Biochemist: The target is a DDE Tnp4 domain-containing protein: MPASFKKSYPNTTAVIDCTELFIQRPRHPTTQGKTFSTYKSHNTYKCLVSITPNGNFNYISDLYGGHTSDRYITEHSGFLDLVSAGDEIMADRGFRIRDLLLGEKGLFKYAPFTRKCSWGKGKRLTAYEIRKTRKIANVRIYVEKAIQRMKKFKMLSQILLWTQKPLVYPMMIVAGFICNLMKPLANK

The starting design is an 87-residue minibinder: NKIDEEFGDPLKKIAAKLKKSMKAYEKAEKEGDEKEIARVEKINYKIAKELLKILKNMKKFGIEHGEDEDIIDNIQIVIEILEDILN

The two are predicted to dock like this:
Amino acid sequence: MPASFKKSYPNTTAVIDCTELFIQRPRHPTTQGKTFSTYKSHNTYKCLVSITPNGNFNYISDLYGGHTSDRYITEHSGFLDLVSAGDEIMADRGFRIRDLLLGEKGLFKYAPFTRKCSWGKGKRLTAYEIRKTRKIANVRIYVEKAIQRMKKFKMLSQILLWTQKPLVYPMMIVAGFICNLMKPLANK
Amino acid sequence: NKIDEEFGDPLKKIAAKLKKSMKAYEKAEKEGDEKEIARVEKINYKIAKELLKILKNMKKFGIEHGEDEDIIDNIQIVIEILEDILN
């Protein structure tokens, strides 16, 4: 995890995001609908991943159809059972999970200042908001790179083309493990 | 397919070990327990060796059963990554 992340967000326990895995188009119409992601314009499976401030994957959910919302997966995957009181979870605002954390376990952090300046609206970010937005964006880029590293395994891509195979979930876990082992290469 | 049937259970067992190890590592790092971190790293090394053996058997089995060359190549790429990590 970059030193700038720890300095800016020392109390963050985990950063969560959902990632989508491309799958072969299912033959059954109901399955086609449940796995189709309008965001990716493709049939996908989706899972929730959790990344620690050290850059390690420490949670990978079961697979859901790509049509499933990020909020639904967060609420139903079992992730919330791992959150302790006082834990701080960072997620994109689109997760809409603040109420799930306030009612049960811990603190929640969003990336609230990621929008561009609104021209034509008369609204402008303050110097504070600009600095905070840039710090949040730097942390998000690091998380996105960790997820991209995981998704570079062609083994996951090959396995996911066969959505009925029992190997899909185990190989997600293996990929996360291998990524955790590879992190020392970035530091030499 | 035949690889999935033969190696699905071994890979599920590895995944279970990895989930447990990931949880233990997270706890040890959060607590700053350097002795526990070192212990889990040794376990991870053993799991990586076990996984490498399974992947090599998967490759051999896939070749013997005429699996798609793209599948065999994908397995080989993961083997090479693990060998680099373990050396």

Where do they meet?

Structural biologist: The binder's three helices cover a largely hydrophobic helical stretch of the target, including P170, I173, V174, F177 and I178. Beside it lies a polar edge with the target's N54, N58 and D87. All structures and binding effects here come from computed models of the complex, not from measurements.

Biochemist: Is binding lost with A15I and N44F together?

Structural biologist: Yes, predicted binding declines sharply. The binder's A15, in helix 1, fits against the target's P170 and I173, while N44, in helix 2, meets target F177. The mutant cannot be placed reliably. Larger side chains may crowd the interface, but neither edit can be blamed alone.

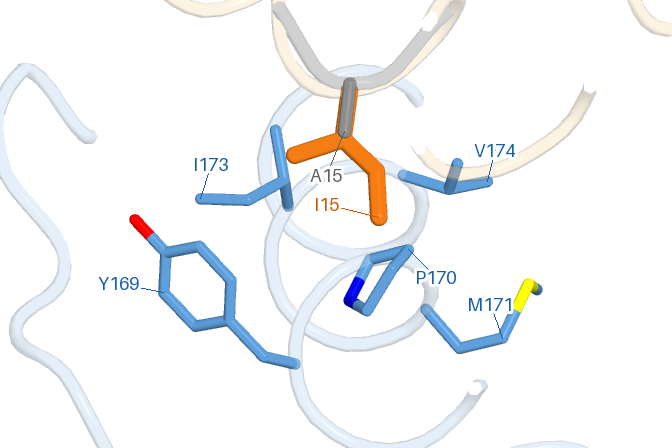
A15I laid onto the earlier pose near target P170 and I173, with the old side chain gray, the new one orange and target residues blue. These views use one predicted model apiece and draw its polar contacts as dashes; only those that persist from model to model count as bonds in the text.

Biochemist: True or false: the K19R mutant binds less tightly than the starting design.

Structural biologist: True, it is predicted to bind less tightly. K19, in helix 1, hydrogen-bonds to target Y169 and rests against I173. Arginine keeps the charge but yields no dependable pose, so perhaps its broader tip fits poorly.

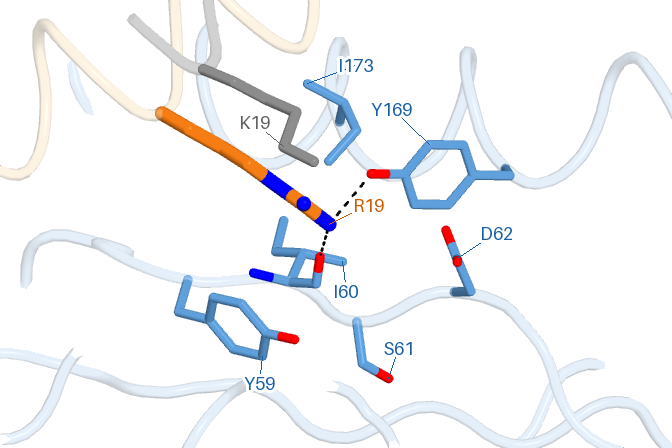
K19R near target Y169 and I173.

Biochemist: Summarise the binding consequence of the binder's L82A.

Structural biologist: Reduced binding is expected. This helix 3 leucine contacts target I178, and alanine probably cannot reach as far, though the mutant's placement is uncertain.

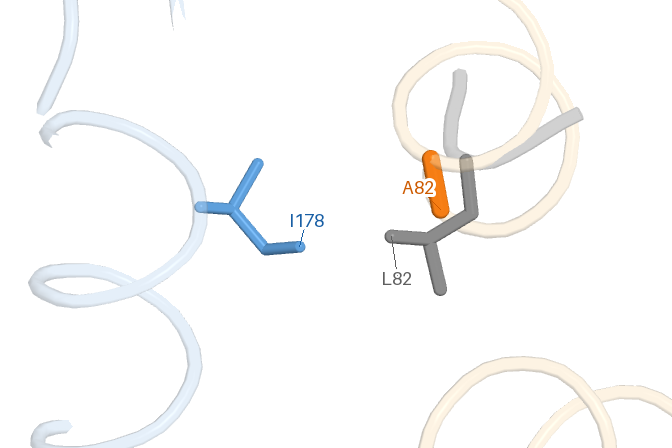
Binder L82A beside target I178.

Biochemist: Do E26S and N44I make this binder stickier?

Structural biologist: No, about equally sticky in the model. In helix 1, serine keeps glutamate's contact with target N58 and adds a hydrogen bond. Isoleucine keeps asparagine's contact with target F177 and also reaches L181. The extra contacts bring no clear gain, and neither edit is kept.

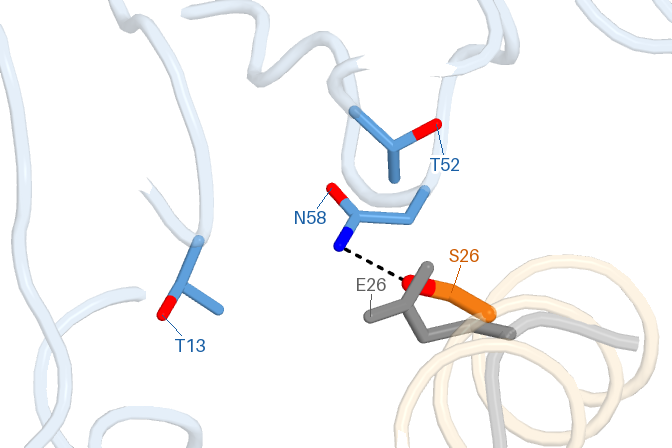
E26S near target T13, T52 and N58.

Biochemist: Does the binder bind better with L51N?

Structural biologist: No, it is predicted to bind far worse. L51, in helix 2, sits against target V174. The mutant has no trustworthy pose, plausibly because burying a polar amide against valine is costly.

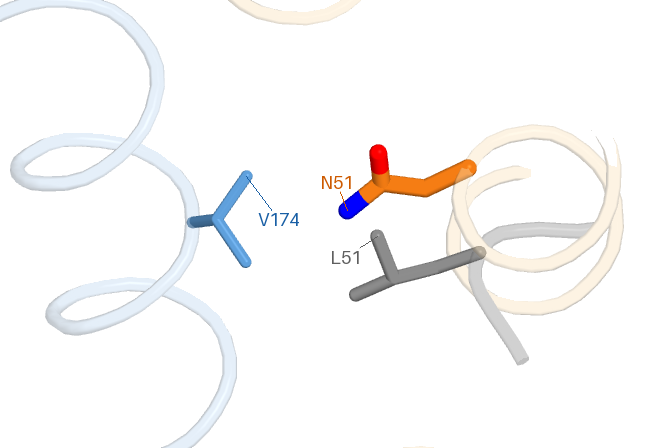
L51N beside target V174.

Biochemist: True or false: relative to the starting design, L51W would favor binding.

Structural biologist: False; the prediction is that it would strongly disfavor binding, again without a reliable pose. Tryptophan is hydrophobic but much bulkier. Taken with asparagine, this suggests that the space beside target V174 needs both nonpolar character and moderate size.

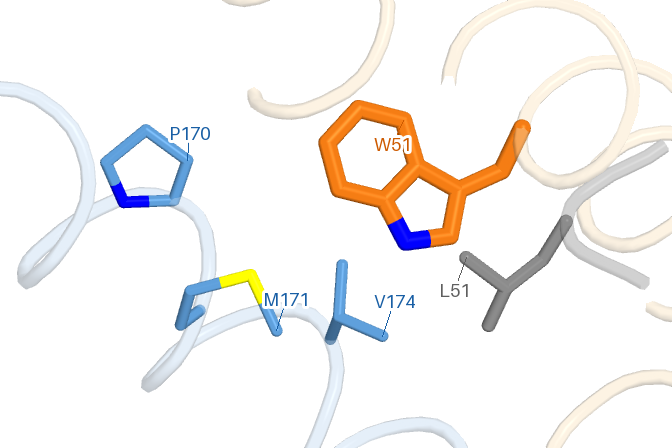
L51W near target P170, M171 and V174.

Biochemist: Is binding lost with K23L and E26A?

Structural biologist: No, there is a large predicted gain. In helix 1, K23 has no consistent partner, whereas leucine reaches the target's L82. Alanine retains the contact with target N58 while shedding glutamate's length and charge. Either change could help, and both carry forward in the best design so far.

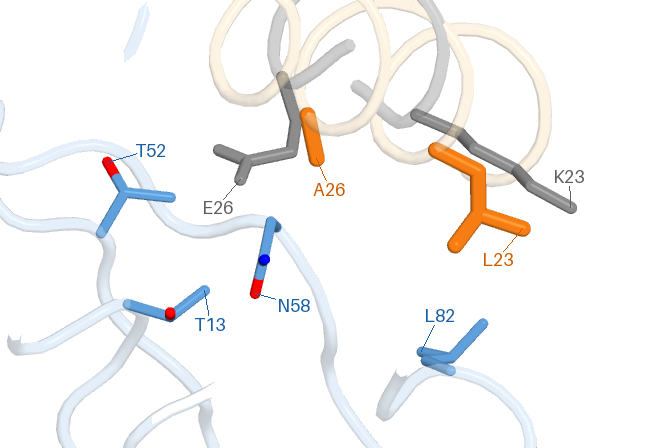
K23L and E26A near target N58 and L82.

Biochemist: True or false: the D4E mutant binds less tightly than the best design so far.

Structural biologist: False; computed binding is roughly equal. D4, early in helix 1, touches target L167. The longer glutamate also reaches target Q164 and P166 and hydrogen-bonds to the Q164 backbone. Meanwhile, binder K19 and V78 lose contact with target I173 and F153, respectively, perhaps offsetting that. D4 stays.

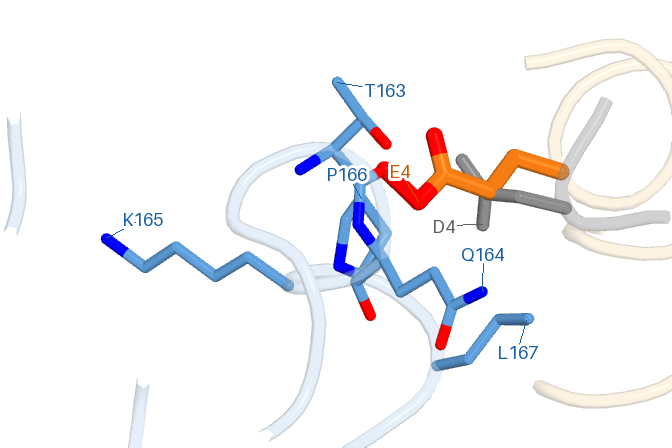
D4E near target Q164, P166 and L167.

Biochemist: Summarise what D4S does to binding.

Structural biologist: Predicted binding is unaltered. Serine touches target L167 as aspartate does, so the charge seems dispensable. Elsewhere, binder I81 gains target M182, while binder L82 loses target I178. The edit is not kept.

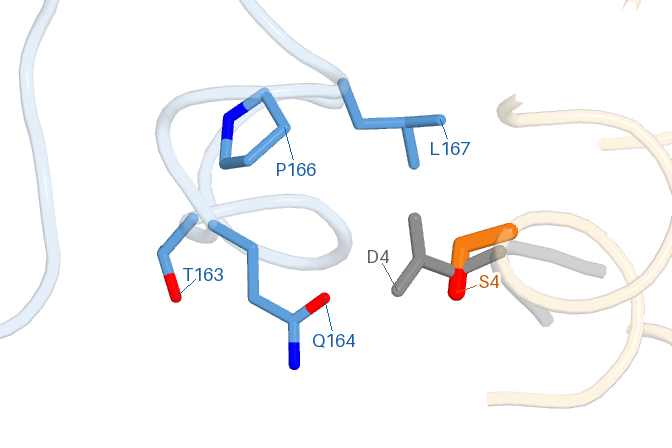
D4S near target P166 and L167.

Biochemist: Does L23Q make the binder stickier?

Structural biologist: No, it is modelled as about equally sticky. Glutamine still lies against target L82, although binder K19 slips off target I173. Leucine stays, but this contact apparently tolerates an uncharged polar side chain.

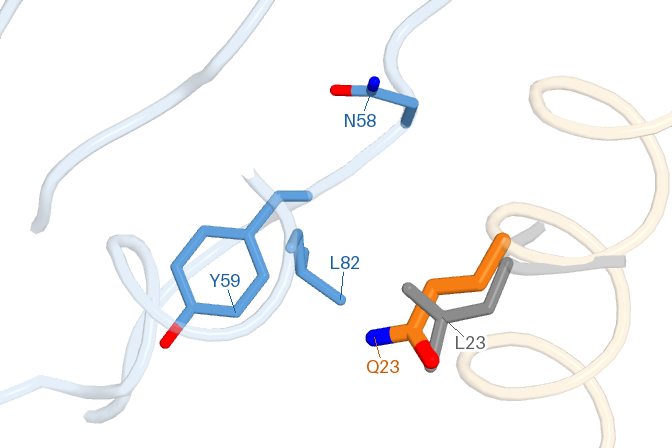
L23Q near target N58, Y59 and L82.

Biochemist: Does it bind better with Y25W and A26P?

Structural biologist: No, far worse by prediction. Tryptophan leans on target N56, which tyrosine only grazes, and proline adds target T52 to alanine's N58 contact. Binder I71 gains target W162, but binder E29 and V78 lose their packing against target N54 and F153. Proline lacks the backbone NH that a helix uses for hydrogen bonding and may distort helix 1, though tryptophan could also be responsible.

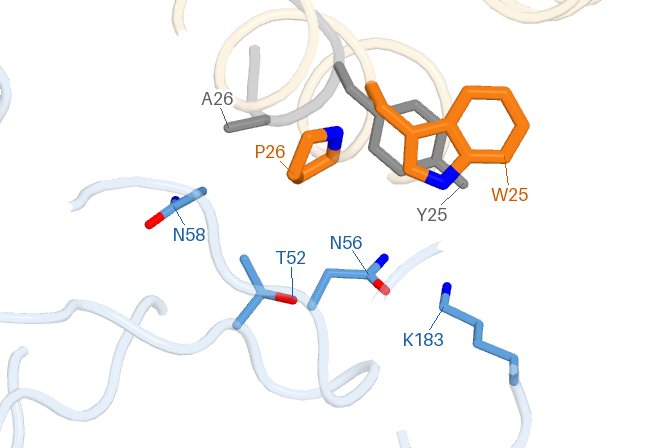
Y25W and A26P near target T52, N56 and N58.

Biochemist: True or false: relative to the best design so far, M22H would favor binding.

Structural biologist: False; it is expected to disfavor binding greatly. M22, in helix 1, nestles against target F57 and F177. Flexible, nonpolar methionine probably suits these rings better than rigid, more polar histidine, which gives no convincing pose.

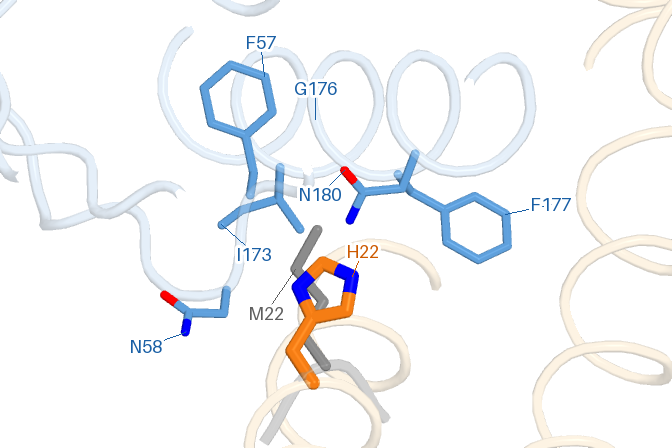
M22H near target F57 and F177.

Biochemist: Is binding lost with I47L?

Structural biologist: No, predicted binding improves. I47, in helix 2, touches target F177 in the starting design but has no stable contact in the best design so far. Leucine just brushes F177, while binder L51 gains target I178 and binder L18 loses target I173. The benefit may come from repacking or from leucine's greater liking for helices. The edit carries forward.

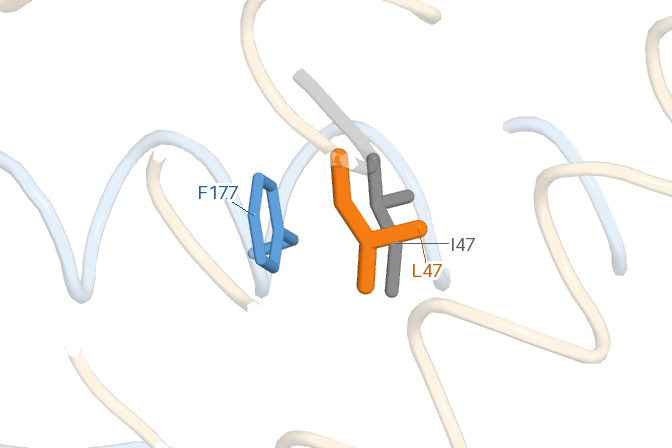
I47L beside target F177.

Biochemist: True or false: the K19L mutant binds less tightly than the best design so far.

Structural biologist: False; modelled binding is roughly equal. Leucine gives up the hydrogen bond to target Y169 but still contacts I173. Since arginine fares worse than lysine, fit may matter more here than charge. K19 stays.

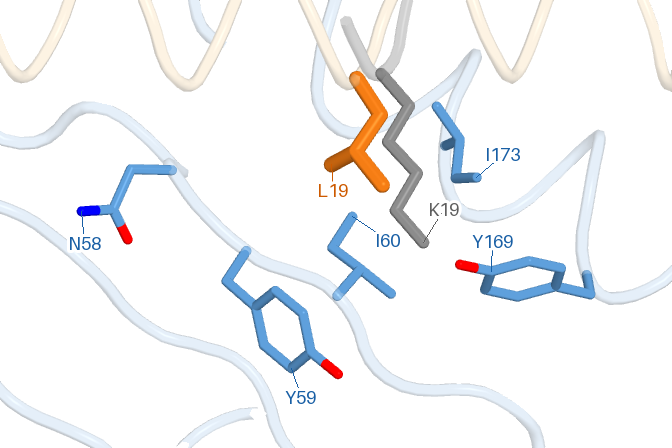
K19L near target Y169 and I173.

Biochemist: Summarise the binding consequence of D68I.

Structural biologist: Enhanced binding is predicted. D68, in helix 3, has no regular target partner, while isoleucine lightly touches target M155 and M171, suitably nonpolar neighbors. The binder also shifts: its L11 meets target P170, and its K19 meets target Y59 and hydrogen-bonds to the I60 backbone. Binder D4, L51 and I81 lose target L167, I178 and F153, respectively. The gain may owe more to this shift than to the light new contacts. The edit is kept.

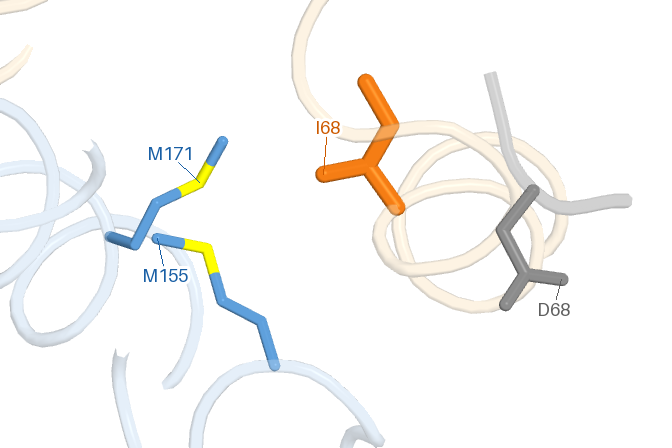
D68I near target M155 and M171, with the old binder laid onto the new pose.

Biochemist: Do K30R and I68D make the binder stickier?

Structural biologist: No, less sticky in the prediction. In helix 1, arginine preserves lysine's contact with target T13 and salt bridge to D87. Aspartate loses the light methionine contacts, and the pose moves. Binder N1 and I3 reach target W162, but the L11 contact with target P170, the K19 bond to target I60 and the A48 contact with target F177 disappear. Undoing D68I is the likelier cause, though K30R is not tested alone. Neither is kept.

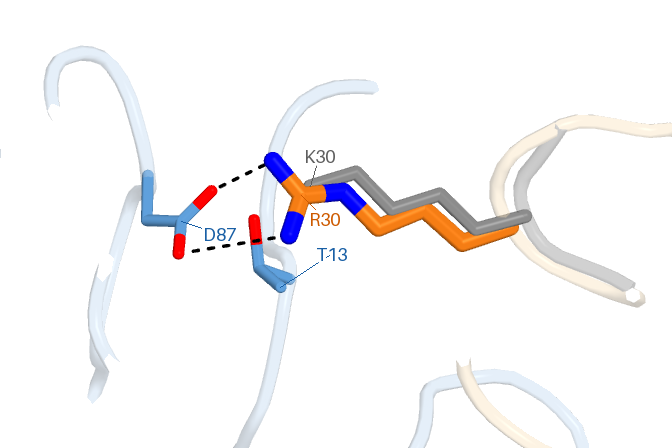
K30R near target T13 and D87.

Biochemist: Which design is best overall?

Structural biologist: The one carrying K23L, E26A, I47L and D68I, with a confidently modelled interface and far better predicted binding than the start: NKIDEEFGDPLKKIAAKLKKSMLAYAKAEKEGDEKEIARVEKINYKLAKELLKILKNMKKFGIEHGEIEDIIDNIQIVIEILEDILN

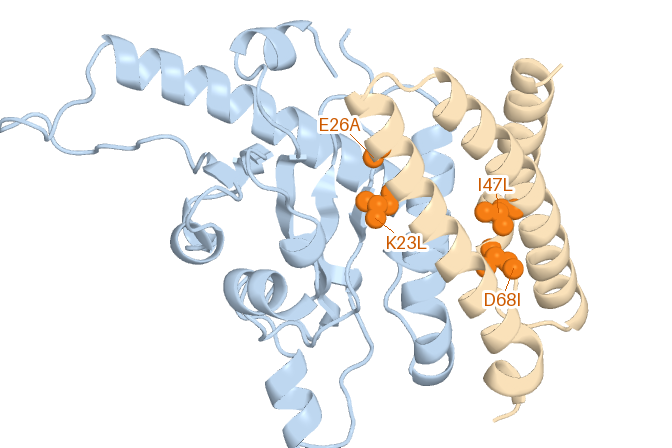
The whole final complex, with the target pale blue, the binder pale orange and side chains that differ from the start as orange spheres.

Biochemist: What does this target want from a binder?

Structural biologist: The predictions favor closely fitted nonpolar side chains at the center: binder M22 against target F57 and F177, L51 against target V174, and binder L82, which finally rests on target L181. They also favor leucine at binder position 47 and isoleucine at 68, although both make only light contact.

Toward the polar edge, they favor the binder's L23 and small A26 together, with E29 hydrogen-bonding to target N54 and N56, and K30 pairing with target D87. Some binder positions are tolerant: 4 accepts aspartate, glutamate or serine, 19 lysine or leucine, and 23 leucine or glutamine.

They disfavor histidine at 22, asparagine or tryptophan at 51, alanine at 82 and arginine at 19, as well as the pairs A15I with N44F and Y25W with A26P. Overall, they reward side chains of suitable size and polarity more reliably than added contacts.